A minibinder on the surface of ferredoxin

The surface of ferredoxin that this binder covers is made mostly of loops, where proline, valine and cysteine lie among acidic side chains and exposed backbone. Our starting point is a helical minibinder of 91 residues. All the structures and binding effects we discuss are inferred by computation, not observed in experiments.

Target sequence: MTYVIVDACVDVKDKACIDECPVDCIYEGARMLYINPDECVDCAACEPVCPVDAIYFDQNVPEELSQYTQYNIDFFEELGSPGGASRLGVLDHDPTPIKSIPTRESD

Starting binder: SENERRAERLMYLRIAIRMLMKMREKGVRIPIAEKFRRKVERMVREVAPELGERIRRIRREVYEEGEGYPSREQVEELLEIMEEVERRLLQ

The predicted pose of the binder on its target:
Amino acid sequence: MTYVIVDACVDVKDKACIDECPVDCIYEGARMLYINPDECVDCAACEPVCPVDAIYFDQNVPEELSQYTQYNIDFFEELGSPGGASRLGVLDHDPTPIKSIPTRESD
Amino acid sequence: SENERRAERLMYLRIAIRMLMKMREKGVRIPIAEKFRRKVERMVREVAPELGERIRRIRREVYEEGEGYPSREQVEELLEIMEEVERRLLQ
Repeated sequence: MTYVIVDACVDVKDKACIDECPVDCIYEGARMLYINPDECVDCAACEPVCPVDAIYFDQNVPEELSQYTQYNIDFFEELGSPGGASRLGVLDHDPTPIKSIPTRESD
Repeated sequence: SENERRAERLMYLRIAIRMLMKMREKGVRIPIAEKFRRKVERMVREVAPELGERIRRIRREVYEEGEGYPSREQVEELLEIMEEVERRLLQ
């Protein structure tokens, strides 16, 4: 069980969730933040602090956003379990479907 | 209130126990945020100073003899400490 960050985080990256994570498992990609499911201990501390309500318990992810569970896994495919987000800063990549989302200023 | 303080301490403690159990059961290395670690260690010192000293010794061994993550034996000892702290908080 884990928590999942979904589309509302894209191009927002508020980062209040990072401050609340006791295990430093919320990582910053180019367009959104990602929770490492291998490191997460499902404490729920990150969920209520997100101002755009982008964070869900994995069993509560809305059906129309269920692909985001896999995107949070995919972010770590090459990285593995990096051992803490604070050492890494911004990682200049995202899963391909996230890269393809139009930027908000084009609206 | 005293009940709210105890509930908060139990919350931190149970997160630490969950982290240690996941490390033991899955063999994964789980980082710890410095702010969270300080809160847990402070709470343990306040509840049981002798157990706080044991944690300090284990941390020193982890950084001097390991790669910054506890061995399986050290995880087991940390779990025993945290469970004893929990027992004292629930008295």

From the binder's first helix, Ile15 rests on the target's Pro22 and Cys43, and Met19 on Val23. Arg18 hydrogen-bonds to the target backbone at Val41, and Lys22 does so at Pro37, Asp38 and Cys40. A binder loop follows, with Ile30, Pro31 and Ala33 lying along the target's Pro22 to Asp24. The second helix brings Lys35 to the target's Asp19 and Phe36 to Pro22, and the binder's Tyr69 reaches the backbone of Gly83. Each variant is compared with the baseline, the best design so far, and its substitutions are kept only if it improves on it.

With M19L, V28A and F36P, the binder likely ranks far below the baseline. No reliable pose emerges. Met19 and Phe36 covered the target's Val23 and Pro22, while Val28 only grazed Asp38. Proline removes an aromatic ring and may distort the second helix, but we cannot separate the three effects.

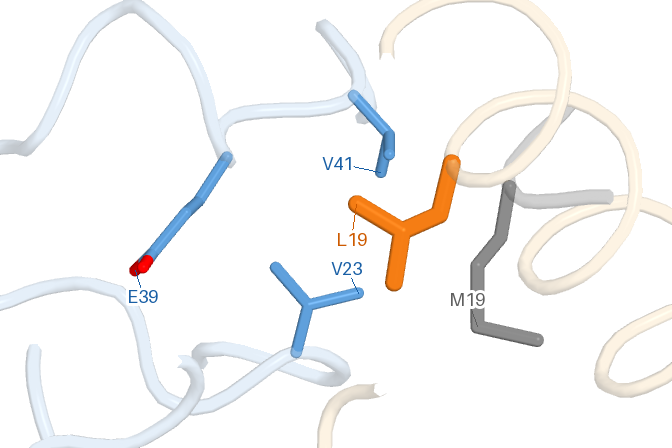
M19L beside the target's Val23, Glu39 and Val41, with the old side chain gray, the new one orange and target residues blue. Dashes in these pictures mark polar contacts in a single prediction; the text counts only contacts that most of the models share.

With R29K, the interface is likely worse than the baseline's. Either side chain at this loop position only brushes the target's Glu39 and Ser81, and lysine also brushes Gly83. The binder's Pro31 loses its contact with Glu39, so perhaps the loop settles differently even though the charge is conserved.

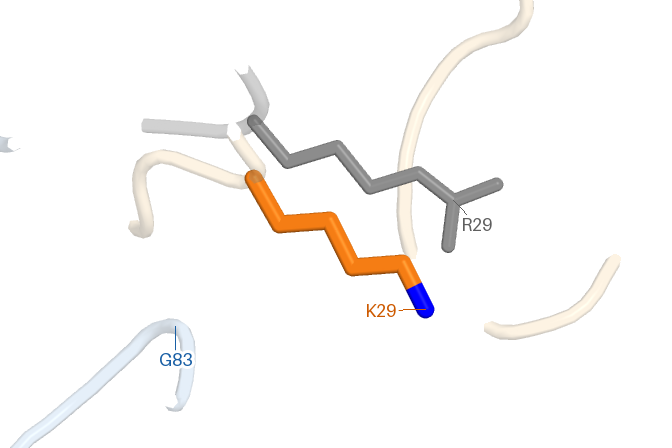
R29K near the target's Gly83.

Variant A33K is predicted to preserve affinity. Alanine sat on the target's Pro22 and made a backbone hydrogen bond with it. Lysine keeps that bond, lies along Cys21 to Asp24, and donates hydrogen bonds to the backbone of Ile18 and Cys21. The binder's Met19 and Ile30 gain packing too, but its Arg18 loses the bond to Val41, which may offset the gains. We keep the starting design.

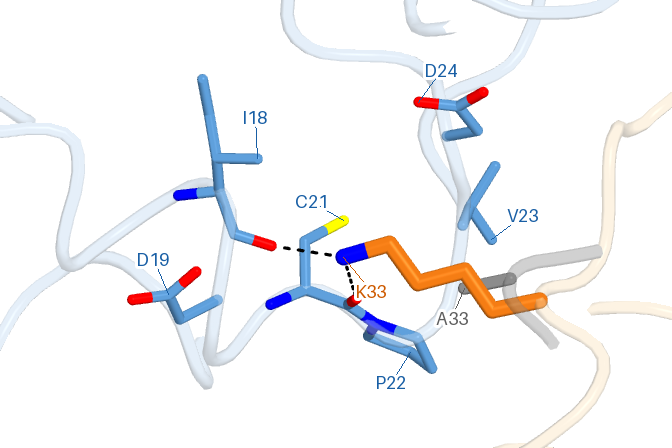
A33K with the target's Ile18, Asp19 and Cys21 to Asp24.

The binder bearing M19N, P31Y and A33L is expected to underperform the baseline by a wide margin. Its placement becomes uncertain. Asparagine puts a polar group where methionine met the target's Val23, and larger residues replace the proline against Gly83 and Gly84 and the alanine against Pro22. Lost nonpolar contact and crowding are both plausible causes.

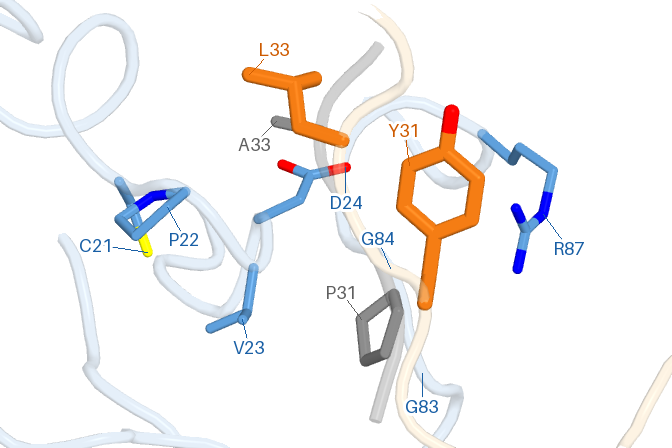
P31Y and A33L with the target's Cys21 to Asp24, Gly83, Gly84 and Arg87.

Relative to the baseline, K35R makes a poorer predicted binder. Lysine hydrogen-bonded to the backbone of the target's Asp19, and with arginine the complex has no dependable pose. Arginine can donate the same kind of bond, so the contacts leave this unexplained.

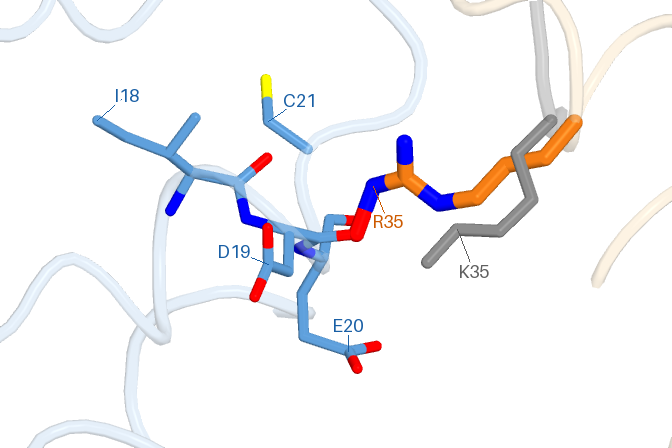
K35R beside the target's Ile18 to Cys21.

With R18V, M19G and I30R, the binder likely ranks below the baseline. Valine loses the arginine's hold on the target's Val41, glycine gives up Val23, and Arg30 trades Val23 for a hydrogen bond to Ser81. The binder shifts, so that its Arg9 forms a salt bridge with Glu20 and its Tyr12 meets Ala44 and Ala45. Meanwhile its Ile15 leaves Pro22, and Lys22 lets go of Pro37 and Asp38. The new contacts apparently do not repay the old.

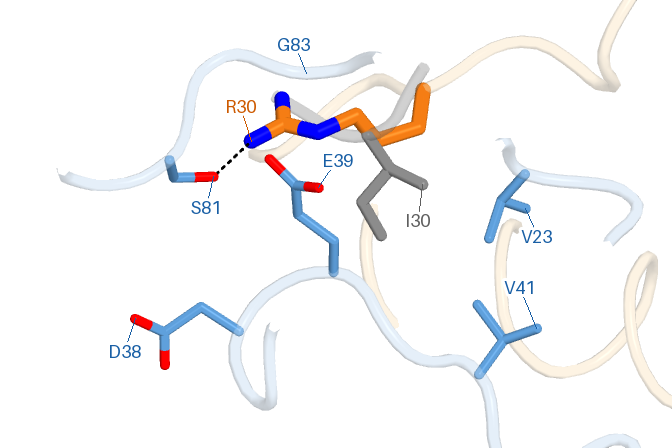
I30R with the target's Val23, Glu39, Val41 and Ser81.

R29Y likely gives a much worse interface than the baseline's. Arginine made only glancing contact with the target's Glu39 and Ser81, yet tyrosine leaves the docking unresolved. Since lysine also fell short, charge alone is an unlikely explanation, and arginine's particular shape may matter to the loop.

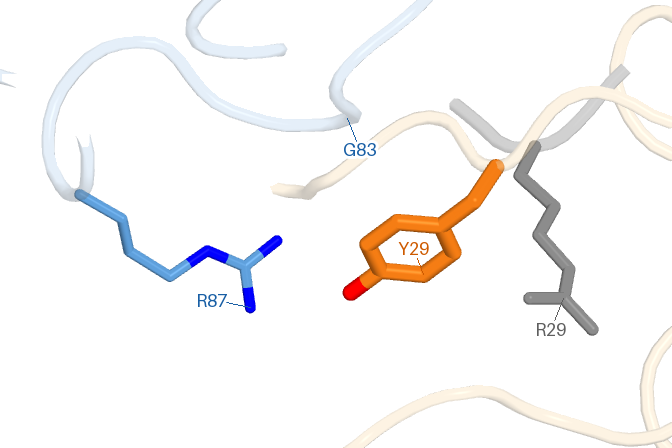
R29Y near the target's Gly83 and Arg87.

The variant with I30E, K35N and F36D is predicted to lower affinity sharply. No convincing complex forms in the model. Ile30 and Phe36 lay on the target's Val23 and Pro22, and asparagine is shorter than the lysine that reached Asp19. Burying carboxylates on a nonpolar patch ringed by acids is probably costly, though neither is tested alone.

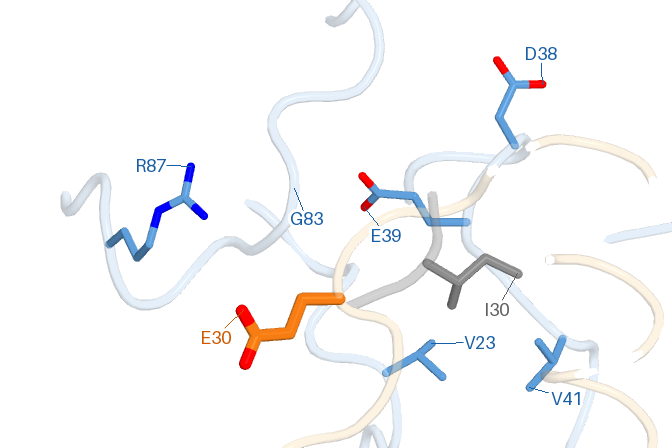
I30E, laid onto the earlier design's pose, with the target's Val23, Asp38, Glu39 and Val41.

The binder bearing M19F is expected to fall far short of the baseline. Methionine packed against the target's Val23, whereas the phenylalanine variant finds no trustworthy pose. Both residues are hydrophobic, so I infer that this spot suits a slender, flexible chain better than a rigid ring.

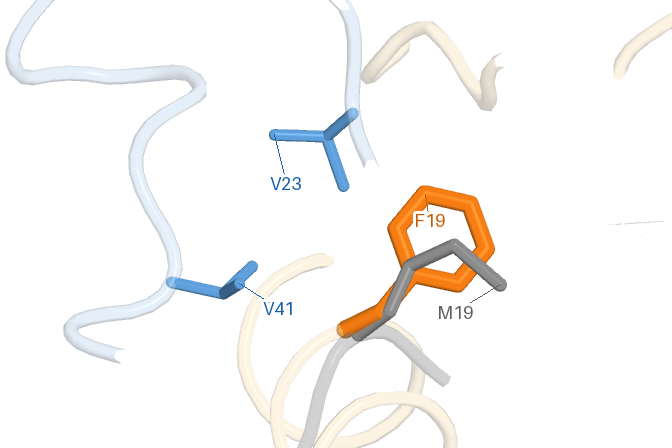
M19F beside the target's Val23 and Val41.

Relative to the baseline, E25N, I32V and A33K together make a better predicted binder. Position 25 has no lasting target contact before or after, and position 32 still just skims Pro22 and Val23. Lys33 again reaches the backbone of the target's Ile18 and Cys21, and this time the binder's Arg18 keeps its bond. The binder's Met19 moves from Val23 to Pro22 and Val41, Ile30 gains Val41, and Ile15 loses Pro22.

Because A33K alone was neutral, the gain seems to need at least one of its companions. Removing a negative charge near an acidic target could help, as could a subtle change in the loop. All three substitutions enter the new baseline.

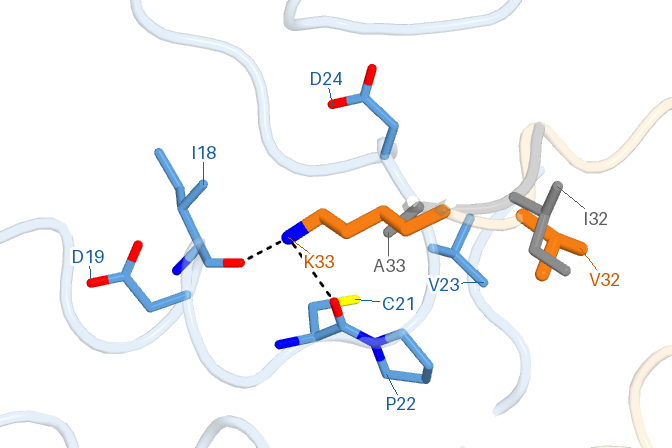
A33K and I32V with the target's Ile18, Asp19 and Cys21 to Asp24.

With V28A, I30V and F36I, the binder likely ranks far below this baseline. Its position on the target is no longer well defined. Each side chain shrinks: Val28 at the edge of the target's Asp38, Ile30 on Val23 and Val41, and Phe36 on Pro22. Staying hydrophobic appears insufficient when this much bulk is removed at once.

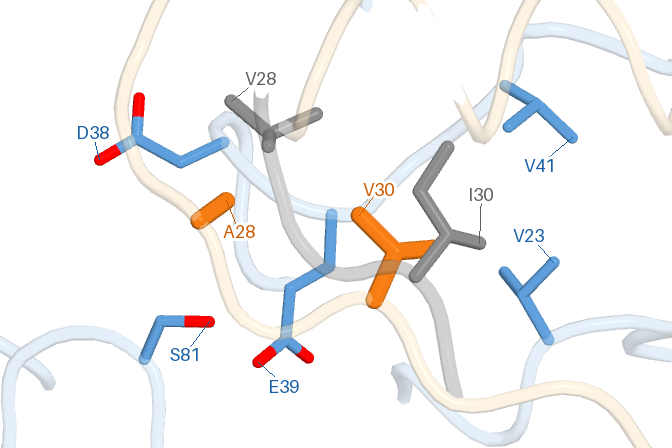
I30V and V28A with the target's Val23, Asp38, Glu39 and Val41.

With K22R, V28F and K33E, the interface is likely far worse than the baseline's. We get no credible pose. Both lysines donated hydrogen bonds to the target backbone, Lys22 around Asp38 and Lys33 at Ile18 and Cys21. Glutamate cannot do that, arginine has a different geometry, and phenylalanine adds bulk beside Asp38. Any of these could contribute.

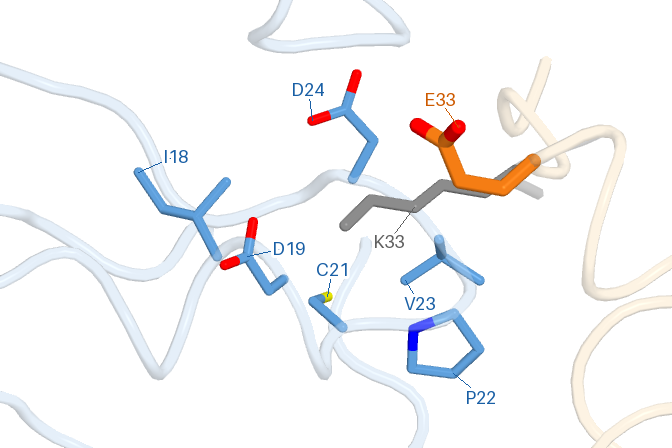
K33E with the target's Ile18, Asp19 and Cys21 to Asp24.

Variant P31G is predicted to enhance affinity. Proline touched the target's Val23, Asp24, Glu39, Gly83 and Gly84, and had a backbone hydrogen bond with Asp24. Glycine exchanges all this for a backbone hydrogen bond with Gly83. Unlike proline, it has an amide hydrogen and considerable freedom, which may let the loop seat better. The binder's Met19 returns to Val23, Ile30 swaps Val41 for Glu39, and Lys22 now leans on Asp38. This becomes our baseline.

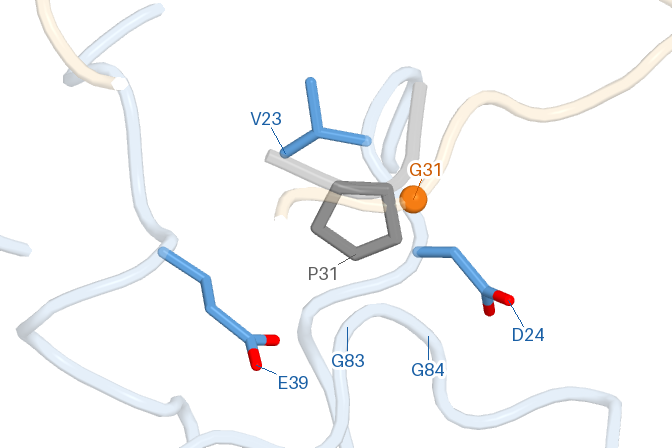
P31G with the target's Val23, Asp24, Glu39, Gly83 and Gly84.

The binder bearing Y12E, R18D and K35R is expected to perform like the baseline. Position 12 stays out of steady contact. Asp18 gives up the hydrogen bond to the target's Val41, while Arg35 makes one to the backbone of Asp19, which Lys35 no longer held. The binder's Tyr69 loses a bond to Pro82. Gains and losses may cancel, and the earlier penalty for K35R seems to depend on context. None is kept.

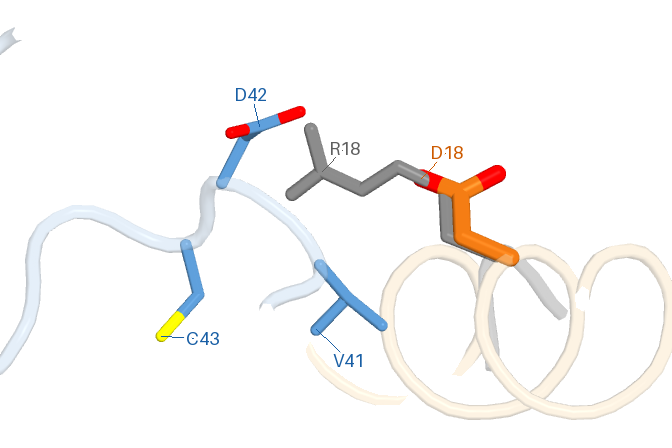
R18D beside the target's Val41, Asp42 and Cys43.

Relative to the baseline, I30H, G31M and K33H make a much poorer predicted binder. The modelled binding mode is unreliable. Histidine replaces both the isoleucine on the target's Val23 and Glu39 and the lysine that reached Ile18 and Cys21, while methionine adds a side chain where the backbone met Gly83. Together they probably spoil the loop's fit.

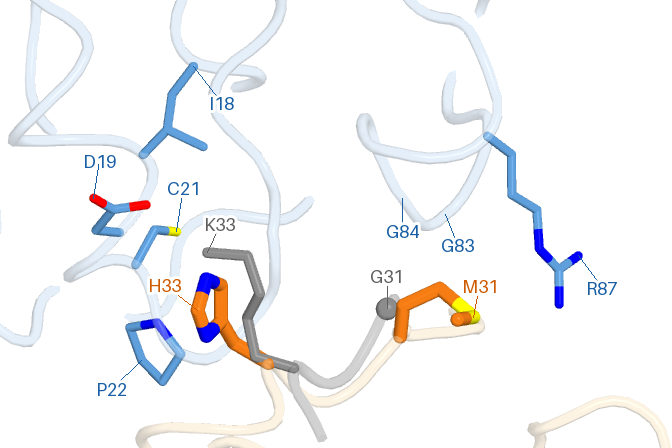
K33H and G31M with the target's Ile18, Cys21, Pro22, Gly83 and Gly84.

With Y12E alone, the binder likely ranks alongside the baseline. Neither tyrosine nor glutamate holds the target, which would explain the indifference, although the binder's Tyr69 again loses its bond to Pro82. The baseline stands.

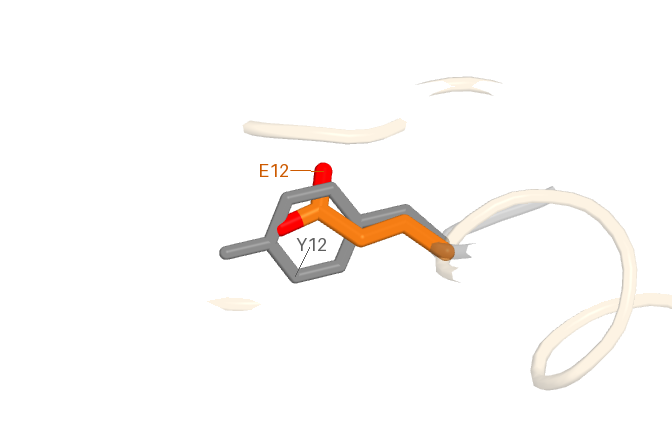
Y12E, with no target residue close enough to be drawn.

The best design therefore carries E25N, P31G, I32V and A33K. It is predicted to bind far better than the starting design, and its interface is modelled with confidence.

Final binder: SENERRAERLMYLRIAIRMLMKMRNKGVRIGVKEKFRRKVERMVREVAPELGERIRRIRREVYEEGEGYPSREQVEELLEIMEEVERRLLQ

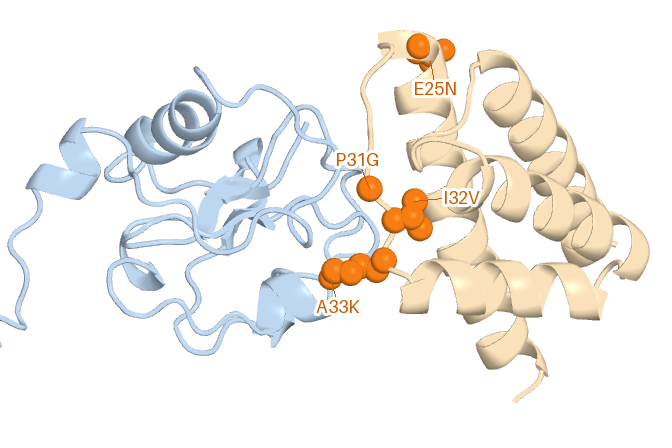
The final complex, with the target pale blue, the binder pale orange and side chains that differ from the start as orange spheres.

So what does this target want? The predictions favor nonpolar cover over its Pro22 and Val23, supplied by the binder's Ile15, Met19, Ile30 and Phe36, with a flexible chain at 19. They favor hydrogen-bond donors for its exposed backbone: Lys22 at Pro37, Asp38 and Cys40, Tyr69 at Pro82 and Gly83, and Lys33 at Ile18 and Cys21, whose benefit appears only together with Asn25 and Val32. In the binder's loop they prefer glycine at 31 and arginine at 29. Position 12 tolerates glutamate, and Arg18 can be replaced in at least one combination.

The predictions argue against phenylalanine at 19 and lysine or tyrosine at 29. More tentatively, since these changes came in groups, they discourage shrinking or charging the nonpolar contacts, adding bulk at 31, and replacing the lysines that reach the target's backbone.